# Interface mutations in a minibinder designed against TraM

Target, the transcriptional repressor TraM from Rhodoblastus: MRNTGQQESLEDDAIDAHRAYLQALLAWERTTHEASCPICGSKTMSVEAHKSAIVAAEAHKEACRVRFRDLVDQLGYVPRRDDLALPDERYSPACGSRAN

Starting binder, a minibinder of 94 residues: QSAEEERRAIREAFEFLTAVAATGGERDTERVMRLIGAFRQRYYYSARDEDIRRLAARRLITIAEEVLRNMPELDEDTRAALRELRDELRRELQ

Predicted complex (target, then binder):
């Protein structure tokens, strides 16, 4: 059993990692939608640029997920904070909520 | 319950479900599947309006894909059910 100071630091790291993972996950979802949506898609990005952005977003999301999982494994439980704030979840694509 | 309250509830449920799915391997499969079912019932089927229903559907698709990718011990019947859920919701969103 870790002492209180060490556990608090690990807990803070896990909370931060969870927030980072959620941000990365939602960014990946948005990037994927924008690549396939003619309304929401960037007019200045090529098809190859969109594909590259999706691959990068997925890779970042996976790195965040693995870090979060590893910290939770060390901590032994999933920590909760009442103030887990994320980017505004009321974001709606310009295409009227059509995903893909 | 207002639309803003419902969106917040969806976000909080999604945050919890992603944490369980991301950190479970193994012995949490049944729990994750129950949570997905509960999310679907509470936020998708019972959504107050179309915008909320579509938000819940997007979150369910995302979770299904994460579980399919990250939980290799899922049996084939469970995998097929998750793929069917994802594909059904994708069709509903187009």
């Amino acid at each position: 059993m870790r002492n209180t100071g060490q556990q608090e630091s690990l807990e803070d790291d896990a909370i931060d990692a969870h927030r980072a993972y959620l941000q990365a996950l939602l960014a990946w979802e948005r990037t994927t939608h924008e690549a396939s949506c003619p309304i929401c898609g960037s007019k200045t990005m090529s098809v190859e640029a969109h594909k590259s952005a999706i691959v990068a977003a997925e890779a970042h999301k996976e790195a965040c997920r693995v870090r979060f999982r590893d910290l939770v494994d060390q901590l032994g439980y999933v920590p909760r904070r009442d103030d887990l704030a994320l980017p505004d979840e009321r974001y709606s694509p310009a295409c009227g909520s059509r995903a893909n | 319950q207002s639309a803003e309250e419902e969106r917040r509830a969806i976000r909080e449920a999604f945050e919890f479900l992603t944490a369980v799915a991301a950190t479970g391997g193994e012995r949490d499969t049944e729990r994750v599947m129950r949570l997905i079912g509960a999310f679907r019932q509470r936020y998708y089927y019972s959504a107050r309006d179309e915008d909320i229903r579509r938000l819940a559907a997007r979150r369910l698709i995302t979770i299904a894909e994460e579980v399919l990718r990250n939980m290799p011990e899922l049996d084939e019947d469970t995998r097929a059910a998750l793929r069917e859920l994802r594909d059904e919701l994708r069709r509903e969103l187009q």

The site combined a largely nonpolar helical surface, including target Tyr21, Leu22, Leu25, Leu26, Phe68 and Val72, with charged neighbours such as target Glu29, Glu58, Lys61 and Arg65. Binder helix 1 covered much of the nonpolar surface, while helix 3 supplied most of the charge pairing.

All structures and binding effects described here were computed and await confirmation by experiment. Each candidate carried mutations in the binder and was compared with the parent sequence, meaning the best design at that point.

## The Arg65 and Phe68 region of the target

Candidate 1, Asn70→Asp, was predicted to bind the target far more loosely than the parent sequence. Binder Asn70, on helix 3, had rested against target Arg65 and hydrogen-bonded to it. Although aspartate might seem a natural partner for arginine, no reliable binding arrangement emerged, so contacts could not explain the loss. The mutation was discarded.

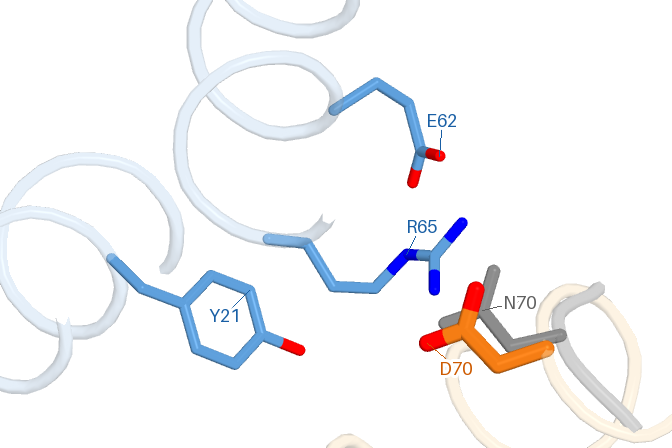
Asn70→Asp laid onto the parent pose, with the old side chain in gray, the new one in orange, and target Tyr21, Glu62 and Arg65 in blue. Here and below, any dashes link polar atoms that lie close in one sampled model; a bond that most other predictions lack is treated as absent in the text.

With Ala19→Phe in place on helix 1, candidate 2 engaged the target less well in the model. Binder Ala19 had touched target Phe68, and the ring additionally reached target His18, Val78 and Leu84. However, the backbone hydrogen bond between binder Glu15 and target His18 disappeared, suggesting that the bulk disturbed a close fit. Alanine was retained.

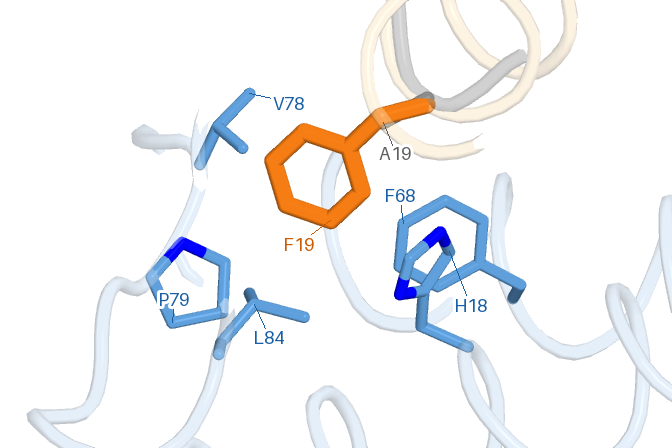
Ala19→Phe with target His18, Phe68, Val78, Pro79 and Leu84, the parent binder laid onto the new pose.

## The amino-terminal part of binder helix 1

The Arg11→His mutation in candidate 3 was about neutral for predicted affinity. Binder Arg11 had formed a salt bridge with target Glu89, whereas the shorter, mostly uncharged histidine found no lasting partner. The pose shifted, and binder Glu12 met target Leu84. The bridge thus appeared dispensable or replaceable, and the parent sequence stood.

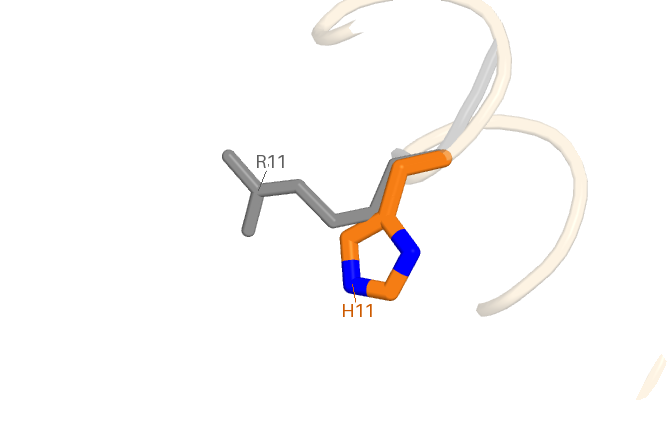
Arg11→His, with the parent binder laid onto the new pose.

The computed affinity of candidate 4, Glu4→Ile, roughly equalled that of the parent sequence. Neither side chain made persistent contact with the target, so the added hydrophobic surface presumably had nothing to bury itself against. It was not adopted.

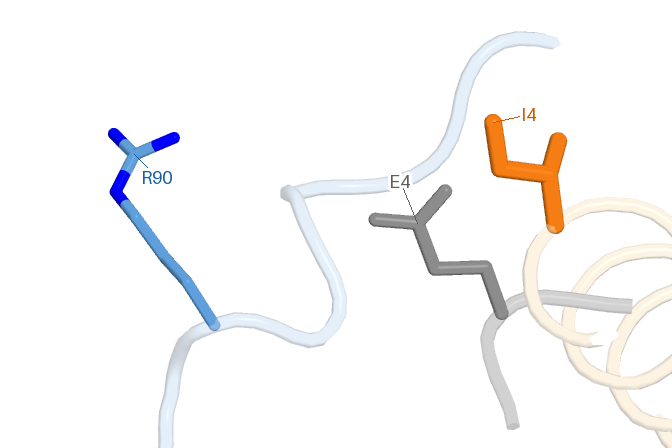
Glu4→Ile, shown with target Arg90.

## The polar face of binder helix 3

Introducing Glu66→Lys + Arg69→Tyr in candidate 5 sharply lowered predicted binding. Binder Glu66 had hydrogen-bonded to target Tyr21 and paired with target Lys61, while binder Arg69 had bridged to target Glu58 and Glu62. The candidate could not be placed with confidence and was dropped. Reversing one charge and removing another plausibly spoiled this complementarity, although the two effects were not separated.

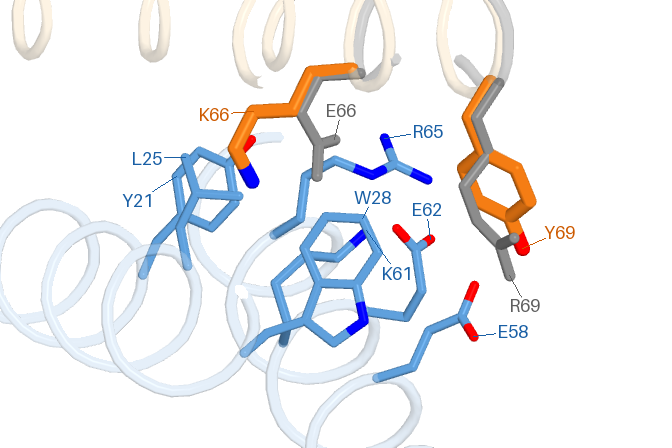
Glu66→Lys + Arg69→Tyr laid onto the parent pose, with target Tyr21, Leu25, Trp28, Glu58, Lys61, Glu62 and Arg65.

For candidate 6, Asn70→Ser, the model indicated essentially unaltered binding. Serine still lay against target Arg65 but no longer hydrogen-bonded to it, and binder Arg58 gained a hydrogen bond to the backbone of target Tyr91. A small neutral side chain apparently sufficed here, but asparagine was kept.

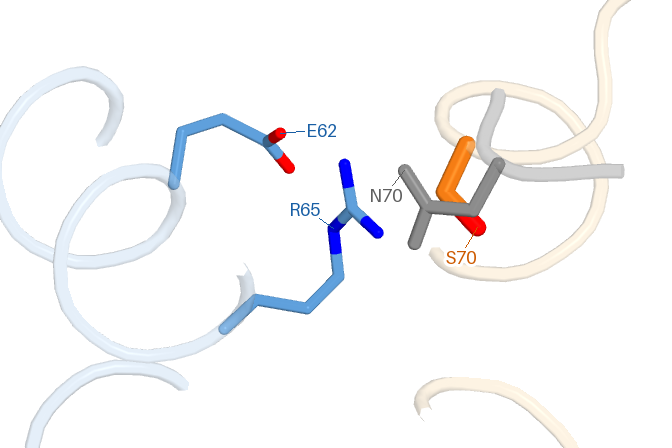
Asn70→Ser, shown with target Glu62 and Arg65.

Candidate 7, Arg58→His + Thr62→Arg, was predicted to hold the target more loosely. Binder position 58 lost its contact with target Ala99 and only grazed target Glu29. Position 62 exchanged packing against target Leu25 for a salt bridge with that same glutamate, and binder Phe14 parted from target Leu26. The new charge pair may not have repaid the lost packing. Neither mutation was kept.

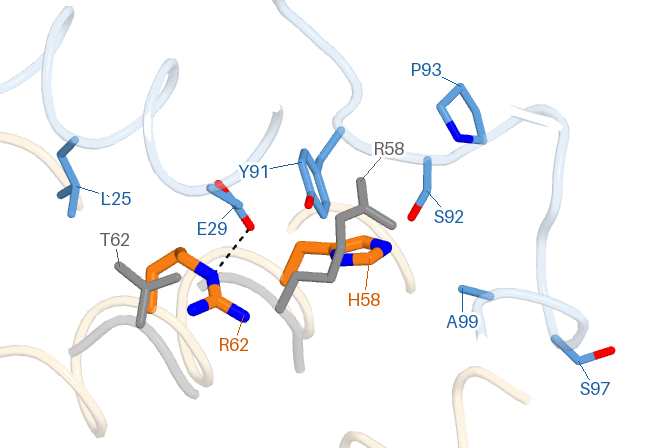
Arg58→His + Thr62→Arg, shown with target Leu25, Glu29, Tyr91, Ser92, Pro93, Ser97 and Ala99.

## Binder helix 1 and the nonpolar surface

With Phe16→Glu in place, candidate 8 engaged the target better in the model and became the parent sequence. Binder Phe16 had only brushed target Arg80, and the glutamate made no stable contact, although binder Arg58 now settled against target Glu29. Replacing a little-used aromatic ring with an acid near a target arginine may have been electrostatically favorable, but direct contacts did not establish the cause.

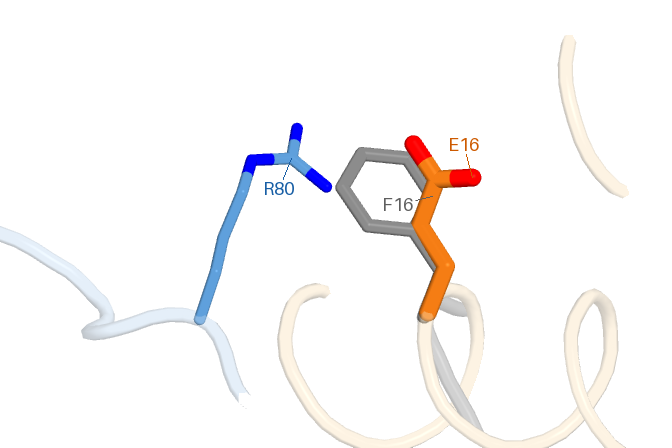
Phe16→Glu, shown with target Arg80.

The Glu15→Asp + Ala22→Met mutations in candidate 9 reduced predicted affinity and were set aside. Binder Asp15 preserved the backbone hydrogen bond to target His18 and the contact with target Leu22, but no longer reached target Leu84. Binder Ala22 had nestled among target Tyr21, Arg65 and Phe68. Methionine lost contact with the last of these, as did binder Ala19. The longer side chain may have propped the helix away, though it was not tested alone.

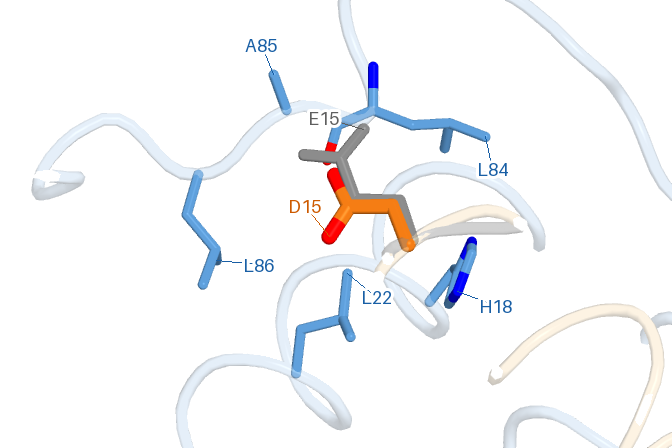
Glu15→Asp, shown with target His18, Leu22, Leu84, Ala85 and Leu86.

The modelled affinity conferred by Ala22→Leu + Asn70→Asp in candidate 10 about matched that of the parent sequence, which was retained. On helix 3, binder Asp70 formed salt bridges with target Arg65 and Arg69 in a shifted pose. Binder positions 19 and 22 lost target Phe68, and binder Glu15 lost its backbone bond to target His18. Gains and losses may have cancelled. The contrast with candidate 1 suggested that the effect of this aspartate depended on the surrounding sequence.

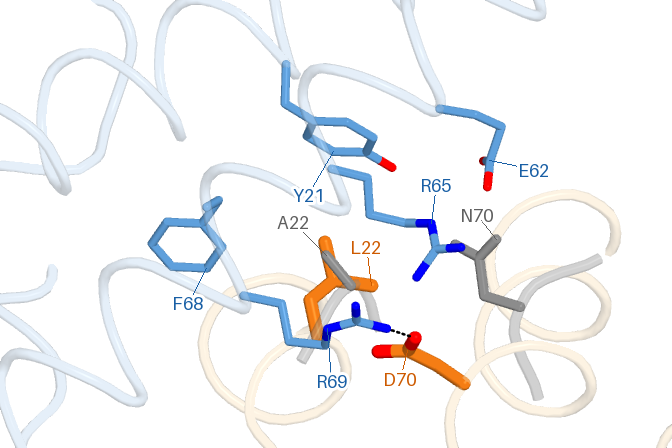
Ala22→Leu + Asn70→Asp, shown with target Tyr21, Glu62, Arg65, Phe68 and Arg69.

Introducing Phe14→Arg in candidate 11 greatly lowered predicted binding. The binder's aromatic ring had lain across target Leu22 and Leu25. Arginine instead touched target Leu26 and formed a salt bridge with target Glu89. A charge pair, which competes with hydration, was probably a poor exchange for covering those leucines, and phenylalanine stayed.

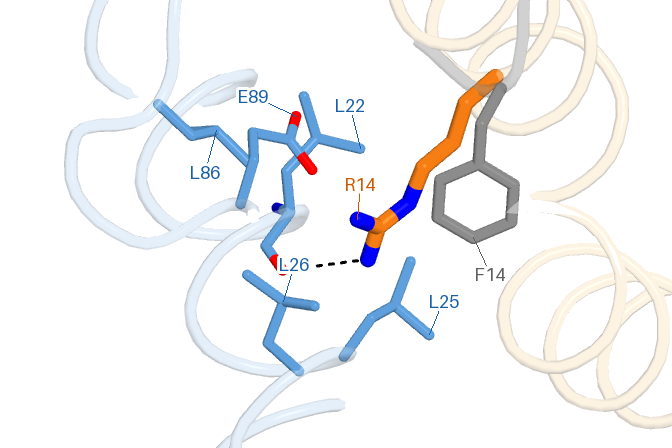
Phe14→Arg, shown with target Leu22, Leu25, Leu26, Leu86 and Glu89.

For candidate 12, Thr18→Leu + Ala19→Tyr, the model indicated severely impaired binding. Binder Thr18 had hydrogen-bonded to target His18 and touched target Leu22, while binder Ala19 met target Phe68. No dependable pose was found, and the pair was rejected. Crowding would agree with the earlier result for phenylalanine at position 19, but removal of the threonine hydroxyl could also have contributed.

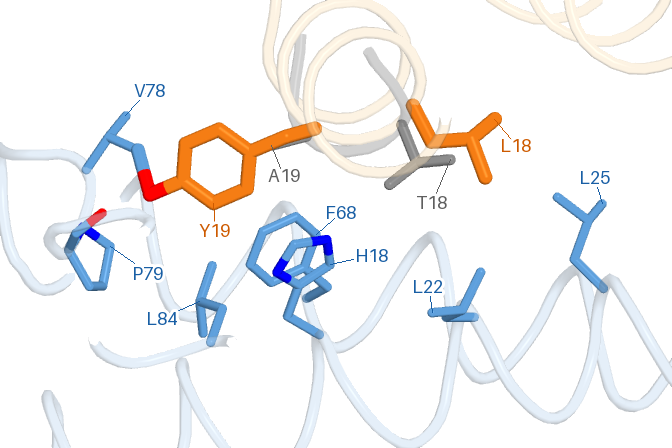
Thr18→Leu + Ala19→Tyr, shown with target His18, Leu22, Leu25, Phe68, Val78, Pro79 and Leu84.

## The target loops and the margins of the site

The predicted affinity of candidate 13, Asp51→Tyr + Arg58→Pro, trailed that of the parent sequence. On helix 3, binder Asp51 had scarcely reached target Ser97, and tyrosine now leaned on target Pro93. Proline, however, gave up the salt bridge from binder Arg58 to target Glu29, along with packing against target Tyr91 and Pro93. Lacking an amide hydrogen, it may also have strained the helix. Neither mutation went forward.

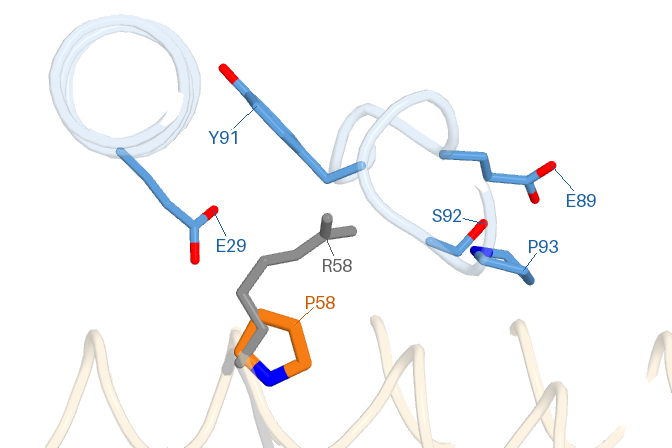
Arg58→Pro, shown with target Glu29, Glu89, Tyr91, Ser92 and Pro93.

Candidate 14, Arg11→Ala + Asp51→Ala, was predicted to bind more tightly, and both mutations entered the parent sequence. Binder position 11 skimmed target Leu86 before and after, while position 51 lost its marginal contact with target Ser97. Elsewhere, binder Arg8 and Glu12 came to rest on target Leu86 and Leu84, respectively. Alanine favors helices and may have helped the binder settle, but neither mutation could be credited individually.

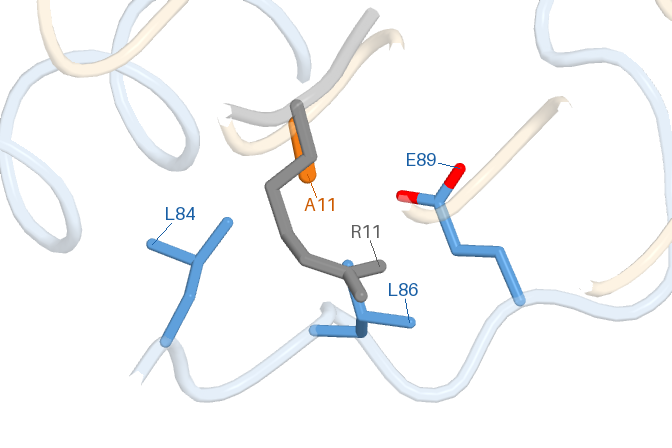
Arg11→Ala, shown with target Leu84, Leu86 and Glu89.

With Thr23→Val + Asn70→Arg in place, candidate 15 showed weaker computed engagement and was not retained. On helix 1, valine preserved the contacts of threonine with target Phe68, Arg69 and Val72. Binder Arg70 replaced the hydrogen bond to target Arg65 with a close approach of positive charges, and binder Arg8 lost target Leu86. Repulsion was a plausible cause, although a cost from valine could not be excluded.

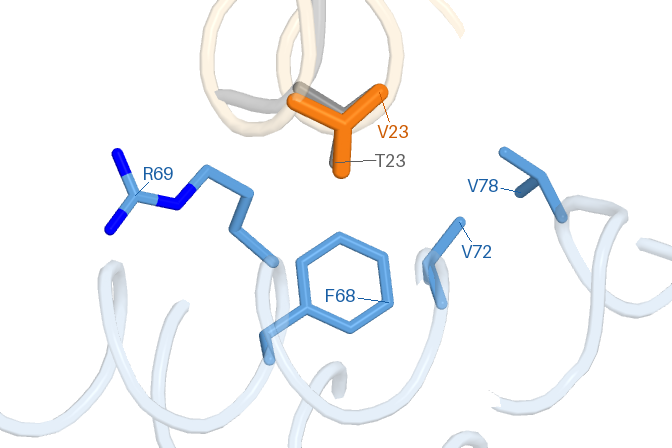
Thr23→Val, shown with target Phe68, Arg69, Val72 and Val78.

The Ala11→Arg + Glu15→Ala mutations in candidate 16 enhanced predicted affinity and were carried forward. The restored binder Arg11 lay against target Leu86, and binder Ala15 kept the backbone hydrogen bond to target His18, which needed no glutamate side chain. Binder Glu16 gained a salt bridge with target Arg81, and binder Ala19 reached target His18. These gains apparently outweighed the contacts lost between binder Glu12 and target Leu84, and between binder Thr23 and target Phe68 and Arg69. Each mutation's share remained unresolved.

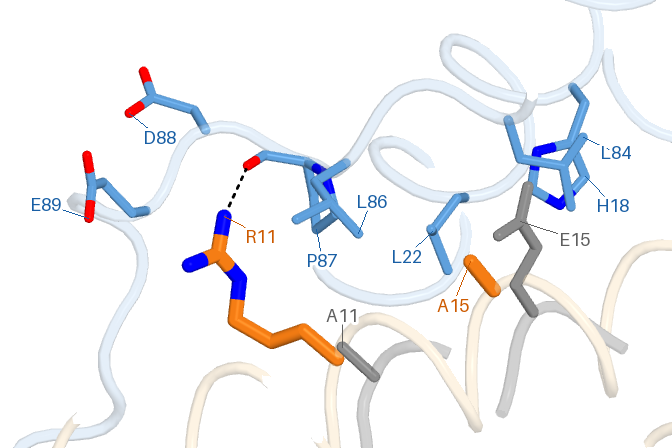
Ala11→Arg + Glu15→Ala, shown with target His18, Leu22, Leu84, Leu86, Pro87, Asp88 and Glu89.

The expected affinity conferred by Arg69→Lys + Asp75→Ser in candidate 17 was on a par with that of the parent sequence, which remained in place. Like arginine, binder Lys69 paired with target Glu58 while lying near target Lys61, suggesting that either positive side chain would serve. Binder position 75, in a loop, had no sustained target contact in either form.

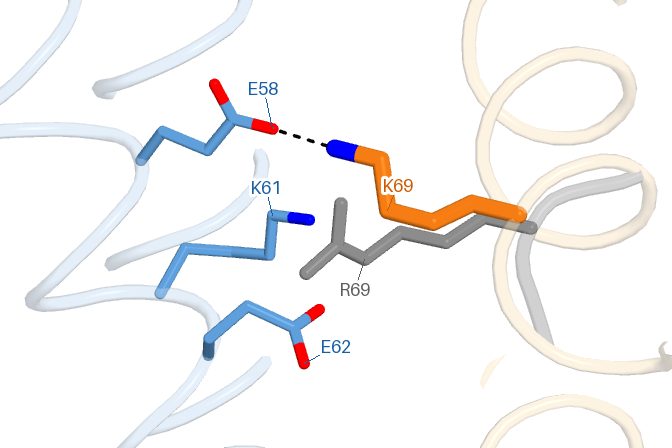
Arg69→Lys, shown with target Glu58, Lys61 and Glu62.

## The interface as a whole

Candidate 16 was the best design overall, with a confidently modelled interface and far better predicted binding than the starting binder. Its net mutations were Glu15→Ala + Phe16→Glu + Asp51→Ala, since position 11 had returned to arginine.

Final binder: QSAEEERRAIREAFAELTAVAATGGERDTERVMRLIGAFRQRYYYSARDEAIRRLAARRLITIAEEVLRNMPELDEDTRAALRELRDELRRELQ

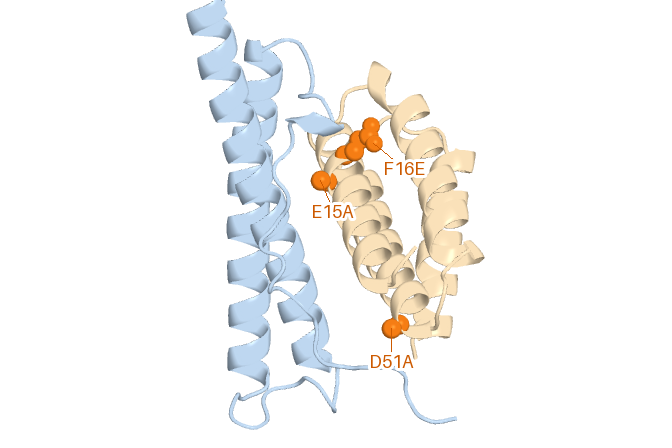
The final complex, with the target in pale blue, the binder in pale orange, and side chains that differ from the start as orange spheres.

On binder helix 1, the predictions favored a large nonpolar residue, Phe14, over target Leu22, Leu25 and Leu26. They also favored compact side chains where the helix approached closely: binder Ala15 and Thr18 beside target His18, Ala19 and Ala22 against target Phe68, and Thr23 on target Val72. An acid at binder position 16 complemented target Arg81.

On helix 3, the favored pattern was polar and matched in charge. Binder Arg58, Arg59 and Thr62 gathered around target Glu29, and binder Glu66 met target Tyr21 and Lys61. Either arginine or lysine at binder position 69 suited target Glu58, and neutral asparagine or serine at position 70 suited target Arg65.

The predicted gains came from candidates that altered lightly engaged side chains and left this core sequence intact. The predictions argued against a charge at binder position 14 and aromatic bulk at position 19. Less directly, because the mutations came in pairs, they also disfavored replacing binder Arg58, disrupting the charges at positions 66 and 69, and placing arginine opposite target Arg65. New salt bridges brought no predicted benefit when they came at the expense of packing on target Leu22 or Leu25.